A surface made of exposed backbone and hydrophobic side chains poses a double problem: a binder has to supply hydrogen-bond partners in the proper geometry while covering the nonpolar groups around them. This site on the Fe2OG dioxygenase domain of azadirone synthase LFS, from Melia azedarach, combined both features with a few charged loop residues. Every structure and every verdict on binding below came from computation, and none from experiment.

Target sequence: ANANYTNMFHYGVHGANLLKDVVGTTPHCDLNLFTLLATDDIWGLQICREKNAESQVWEAIAPVKGAYIVNVGDMLEMLTNGIFRSILHRVVFNQERYSTGTFICP

The starting design, a minibinder of 71 residues: DEERELLIKLQGYLRKNKPRTPYQLYAYVYPDGRVITYAYDERTKKIHRRDASEDDPAAALLRMALRVVQR

This is the structural model for those sequences.
Amino acid sequence: ANANYTNMFHYGVHGANLLKDVVGTTPHCDLNLFTLLATDDIWGLQICREKNAESQVWEAIAPVKGAYIVNVGDMLEMLTNGIFRSILHRVVFNQERYSTGTFICP
Amino acid sequence: DEERELLIKLQGYLRKNKPRTPYQLYAYVYPDGRVITYAYDERTKKIHRRDASEDDPAAALLRMALRVVQR
Repeated sequence: ANANYTNMFHYGVHGANLLKDVVGTTPHCDLNLFTLLATDDIWGLQICREKNAESQVWEAIAPVKGAYIVNVGDMLEMLTNGIFRSILHRVVFNQERYSTGTFICP
Repeated sequence: DEERELLIKLQGYLRKNKPRTPYQLYAYVYPDGRVITYAYDERTKKIHRRDASEDDPAAALLRMALRVVQR
């Protein structure tokens, strides 16, 4: 059975004088087959391509107004025996940001 | 359902032919309807890019998956 979920995320900036980034979500991989993520035009989404590395490198994903990003989740990784890997990601803010997550299951 | 058929085809191909490297797939779906799919090859660090002709991002990603493993 297929199920699609849409989640609205609101990430606030803690304090006007905060000097370091506040992590909006912890690093994670999505459990579903695919996830659709709509972002506003403010930077915050980061991915880590080497999720098993001792020192992880985080890459910022450029926001595109009105666009969605479709990620691969753990279910596809399992169904393809590790060939198509789930993408480790997090949200990091220093200003108010909104995002929408949609998860697609087969 | 096209997505299920593509996934079954991909699983069948992978059962017979294990590629040398894992991939990371993702897509951008633009407001004008364009779907651009990407496959990051973990071994070579190359990114394969394809402007998909269909509007269904899940099907587009599964077609990209088949494309990169059948190379």

In the starting model, the binder's first strand made backbone hydrogen bonds with target Tyr68, Val70, Ile83 and Arg85. Its first helix lay against target Leu79, Thr80, Ile83 and Phe84, and its second against Phe34, Val70 and Phe84. Each variant was built on and compared with the current lead, initially this design.

## Variant 1: positions 27 and 62

Changing alanine 27 to tyrosine and leucine 62 to tyrosine was predicted to be strongly deleterious. Binder Ala27, on the first strand, had paired its backbone with target Val70, while Leu62, on the second helix, had rested against target Phe34. The variant could not be placed reliably on the target, so its contacts were unknown. A bulky ring may have crowded either site, but neither edit was tested alone.

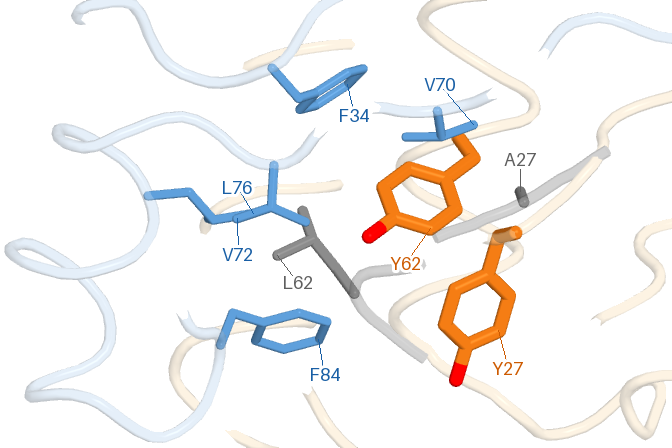
Alanine 27 to tyrosine and leucine 62 to tyrosine, with old side chains in gray, new ones in orange, and target Phe34, Val70, Val72, Leu76 and Phe84 in blue. These views use one predicted model apiece and draw its polar contacts as dashes; the text goes by what most predictions agree on, which may be fewer bonds.

## Variant 2: positions 24 and 61

The combination of glutamine 24 to glycine and leucine 61 to valine underperformed in silico. On the binder's first strand, Gln24 had hydrogen-bonded to the backbone of target Arg49 and lain against Arg49 and Ile87; glycine only grazed target Arg85. On the second helix, Leu61 had reached target Phe34 and Val70, whereas the shorter valine made no lasting contact.

The binder also shifted, gaining some contacts but losing others, including the backbone bond between its Tyr23 and target Arg85. Both edits removed side-chain atoms from the interface, and either could have caused the decline.

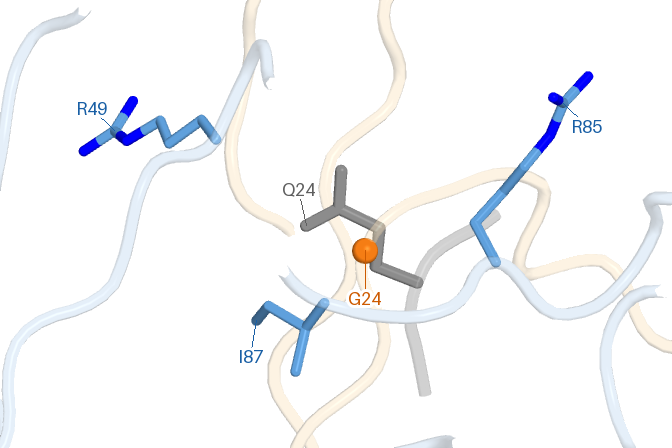
Glutamine 24 to glycine, shown with target Arg49, Arg85 and Ile87.

## Variant 3: position 22

The edit of proline 22 to serine was predicted to be neutral. In the loop before the binder's first strand, serine lay against target Ile83 and Arg85 just as proline had, suggesting that these contacts did not require a rigid ring.

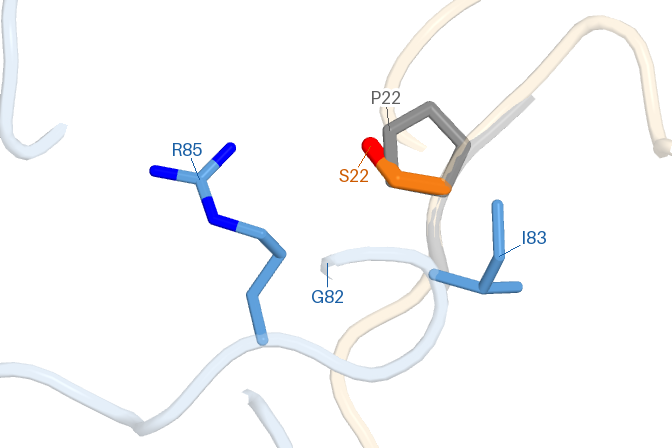
Proline 22 to serine, beside target Gly82, Ile83 and Arg85.

## Variant 4: position 42

Changing glutamate 42 to serine left the score essentially level. This binder loop residue gave up a salt bridge with target Arg85 and merely brushed target Glu50, while binder Tyr28 gained contact with target Val64. The ion pair may have been worth little, as is common where water competes for the charges.

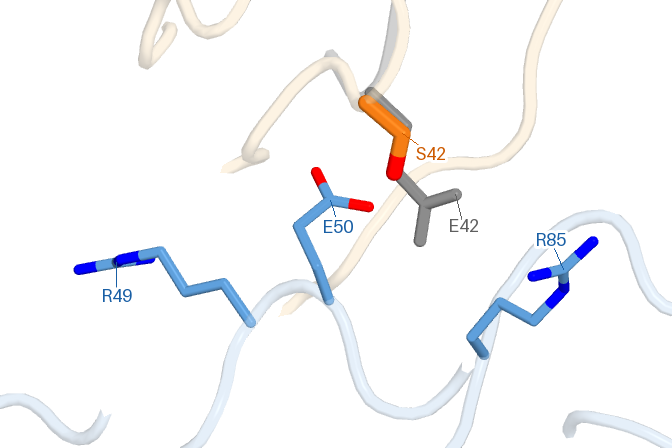
Glutamate 42 to serine, with target Arg49, Glu50 and Arg85.

## Variant 5: position 19

The variant carrying proline 19 to aspartate was neither superior nor inferior by the score. Binder Pro19, in the loop after the first helix, had touched target Ile83. Aspartate found no stable partner, and binder Pro22 lost its own contact with Ile83. Those proline contacts appeared to be dispensable.

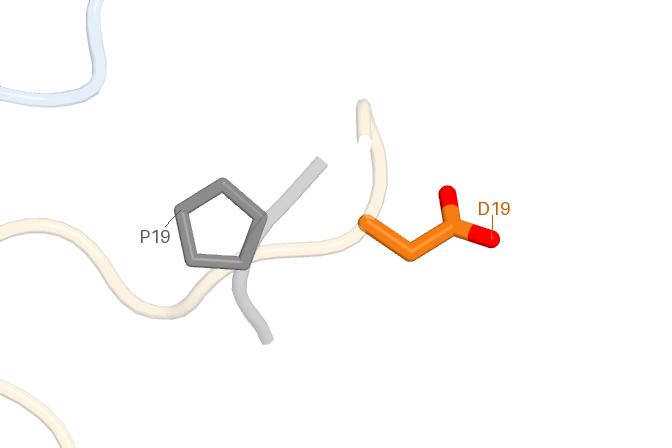
Proline 19 to aspartate, with the old binder laid onto the new pose and no target residue near enough to draw.

## Variant 6: positions 27 and 40

Together, alanine 27 to serine and tyrosine 40 to glutamine were computed to be neutral. Binder Ser27 kept the backbone bond to target Val70 and added packing against it. On the second strand, Gln40 replaced the tyrosine's packing against target Arg49 with a hydrogen bond. Other contacts were both gained and lost. Set beside the first variant, this suggested that position 27 had room for a small side chain, although the paired edits could have offset each other.

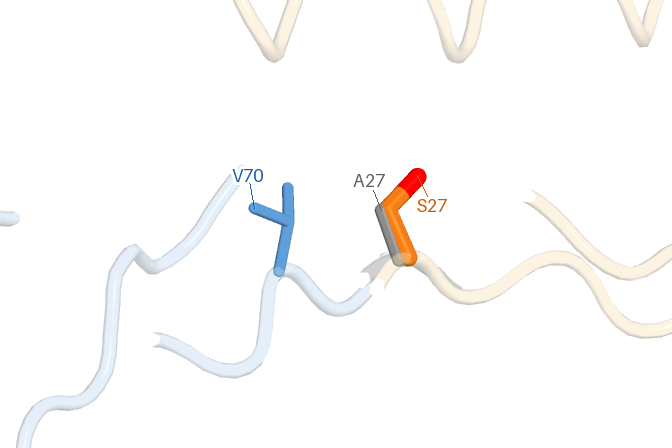
Alanine 27 to serine, next to target Val70.

## Variant 7: position 30

Editing tyrosine 30 to valine made no appreciable difference in silico. At the end of the binder's first strand, the ring had covered target Val64, whereas valine only skimmed target Ala67. Binder Tyr28 picked up the Val64 contact and a hydrogen bond to the backbone of target Ala62, which may have compensated.

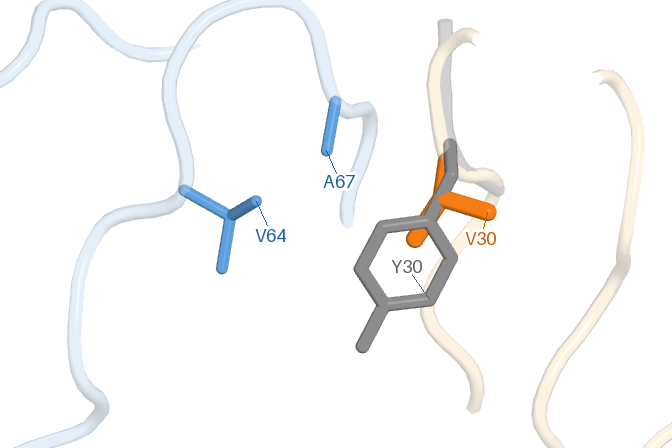
Tyrosine 30 to valine, with target Val64 and Ala67.

## Variant 8: position 18

The change of lysine 18 to serine was computed to be unfavorable. From the loop after the binder's first helix, Lys18 had leaned on target Ile83, and serine made no consistent contact. Lysine's long hydrocarbon stem can serve as a hydrophobic surface, so the loss of reach was a plausible cause. However, the fifth variant had shed Ile83 contacts without penalty, so the contacts did not fully explain this result.

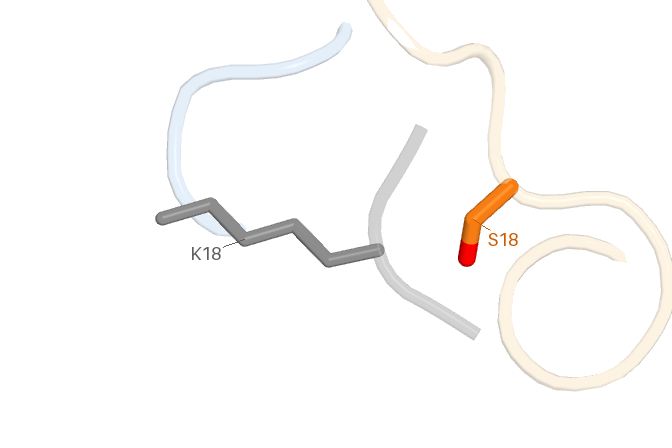
Lysine 18 to serine, with the old binder laid onto the new pose and no target residue within drawing range.

## Variant 9: position 21

A change of threonine 21 to tyrosine was predicted to be neutral. The threonine, in a binder loop, had only glancing contact with target Ile83, and the tyrosine settled against nothing on the target. The larger side chain thus added no lasting interface.

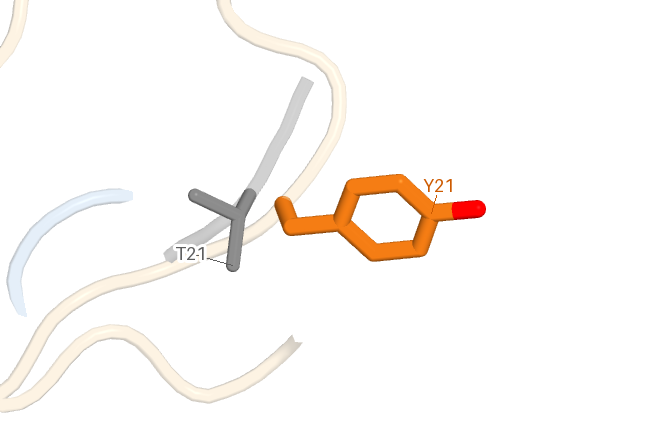
Threonine 21 to tyrosine, with no target residue close enough to appear.

## Variant 10: position 45

With the edit of lysine 45 to tryptophan, the design scored about the same as the current lead, which was still the starting design. On the binder's third strand, a salt bridge to target Glu50 gave way to packing against target Arg49 and Glu50. The exchange may have been even, or the position may have contributed little either way.

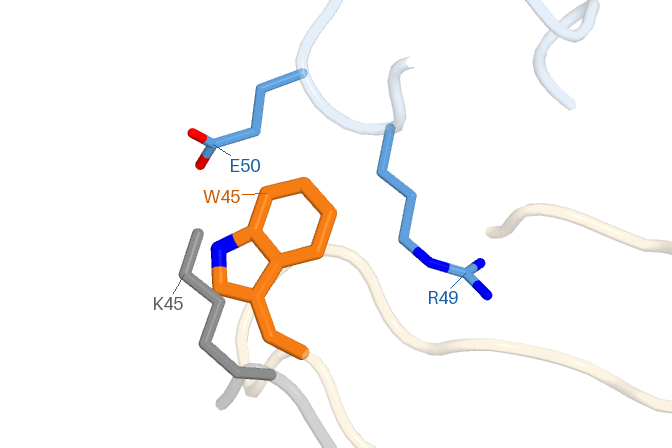
Lysine 45 to tryptophan, alongside target Arg49 and Glu50.

## Variant 11: position 61

The edit of leucine 61 to methionine was predicted to be beneficial, and this variant became the current lead. From the binder's second helix, methionine contacted the same target residues as leucine, Phe34 and Val70. Binder Ala27 gained packing against target Val70 and binder Tyr28 against target Val64, while binder Tyr26 lost its packing against target Ile87.

Methionine is longer and more flexible than leucine, and it probably fitted this hydrophobic patch more closely. That reading was consistent with the shorter valine losing contact here in the second variant.

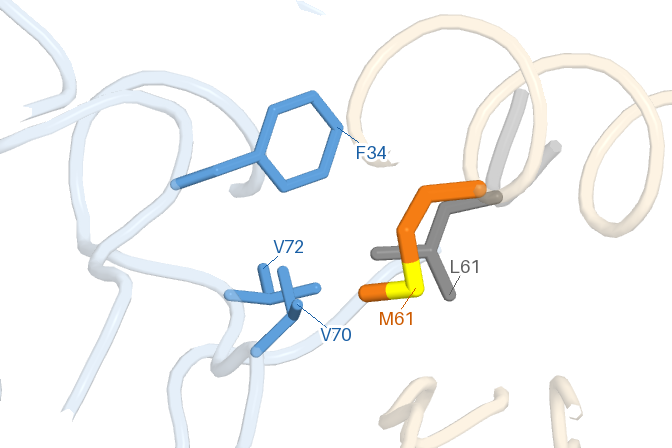
Leucine 61 to methionine, with target Phe34, Val70 and Val72.

## Variant 12: positions 22 and 26

Adding proline 22 to arginine and tyrosine 26 to histidine gave a variant that outperformed the current lead in silico, so both edits were carried forward with Met61. Binder Arg22 kept the loop's packing against target Ile83 and Arg85, despite bringing a positive charge close to that of Arg85. On the first strand, His26 made only marginal contact, as tyrosine had. Elsewhere, binder Leu10 gained contact with target Thr80.

These contacts offered no clear explanation, and neither edit could be credited alone.

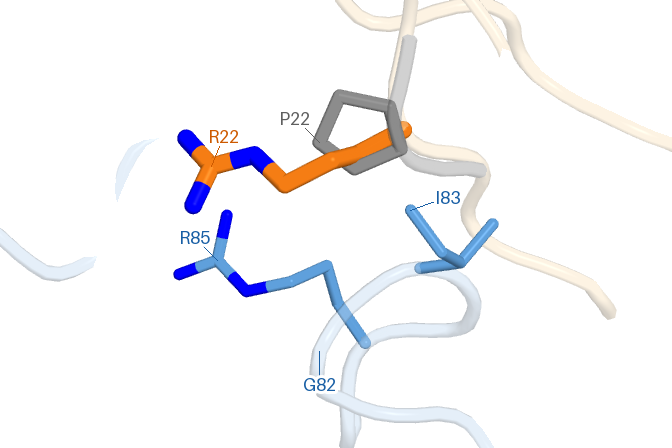
Proline 22 to arginine, beside target Gly82, Ile83 and Arg85.

## Variant 13: position 4

Changing arginine 4 to alanine was computed to be neutral. Neither side chain engaged the target from this position early in the binder's first helix, which probably explained the lack of effect.

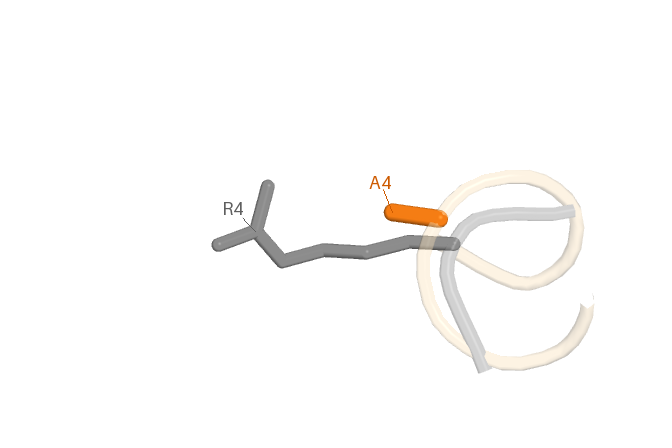
Arginine 4 to alanine, with no target residue near enough to show.

## Variant 14: position 11

The variant with glutamine 11 to leucine was inferior by the score. Binder Gln11, on the first helix, had hydrogen-bonded to the backbone of target Leu79. Leucine instead rested against target Leu79 and Thr80, and binder Leu10 lost its contact with Thr80. A hydrocarbon side chain cannot satisfy a polar backbone group, and the new packing apparently did not make up for what was lost.

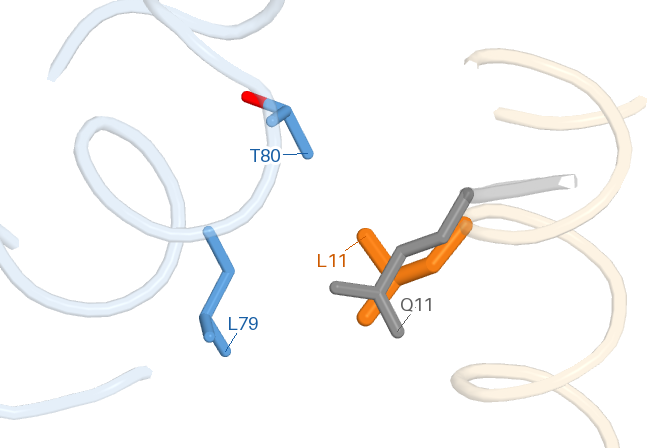
Glutamine 11 to leucine, with target Leu79 and Thr80.

## Variant 15: position 19

The edit of proline 19 to isoleucine matched the current lead in silico. Isoleucine preserved the binder loop's contact with target Ile83, although binder Leu10 no longer reached target Thr80. With proline, aspartate and isoleucine all tolerated, this position seemed to have little chemical preference.

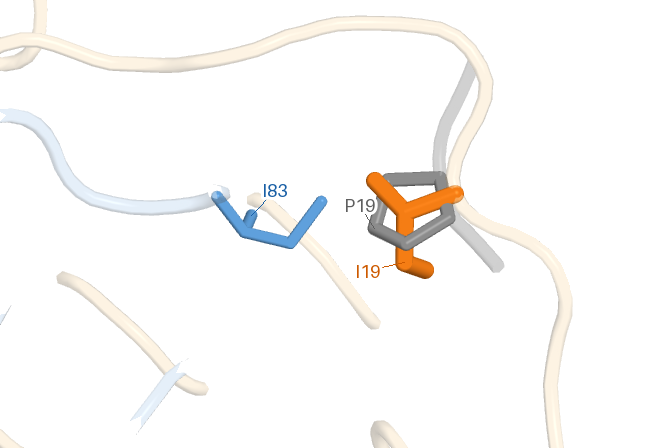
Proline 19 to isoleucine, next to target Ile83.

## Variant 16: position 10

Changing leucine 10 to aspartate was computed to be highly unfavorable. On the binder's first helix, Leu10 had nestled against target Thr80 and Phe84. No dependable model of the complex emerged for the aspartate variant. The likely difficulty was the cost of stripping water from a carboxylate to place it against a largely nonpolar patch.

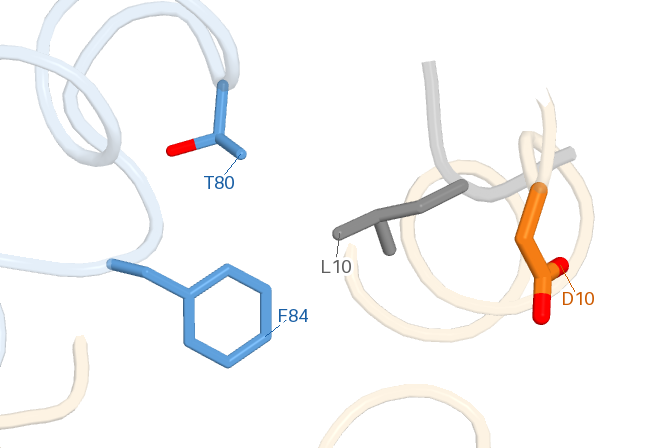
Leucine 10 to aspartate, with the variant laid onto the earlier design's pose beside target Thr80 and Phe84.

## The final design and what the predictions favored

The best design overall was the twelfth variant, carrying leucine 61 to methionine, proline 22 to arginine and tyrosine 26 to histidine. It outperformed the starting design in silico, and its interface was predicted with confidence.

Final sequence: DEERELLIKLQGYLRKNKPRTRYQLHAYVYPDGRVITYAYDERTKKIHRRDASEDDPAAAMLRMALRVVQR

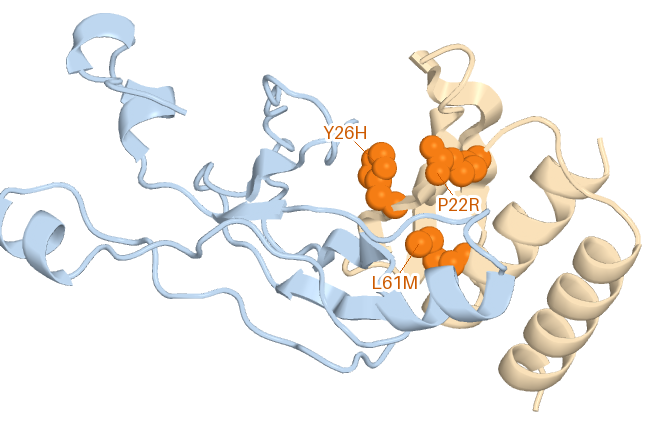
The whole final complex, with the target in pale blue, the binder in pale orange and the side chains that differ from the start as orange spheres.

The predictions favored a binder that paired a strand with the target's backbone, through binder Tyr23, Ala27 and Val29, and covered the nearby hydrophobic patches with two helices. The clearest side-chain preferences were for nonpolar leucine at binder position 10, against target Thr80 and Phe84, and flexible methionine at 61, against target Phe34 and Val70. Position 11 did better with a glutamine able to hydrogen-bond to the backbone of target Leu79, and position 18 with lysine than with serine, for less certain reasons.

Paired edits gave weaker support for keeping binder Gln24, a small residue at 27 and Leu62, and for adopting Arg22 with His26. Binder positions 4, 19, 21, 30, 42 and 45 tolerated the substitutions tried, and either salt bridge could be removed on its own. The predictions argued against putting a charge on the target's Phe84 patch, trading the hydrogen bond to target Leu79 for packing, shortening binder residues 24 and 61 together, or placing large rings at both 27 and 62.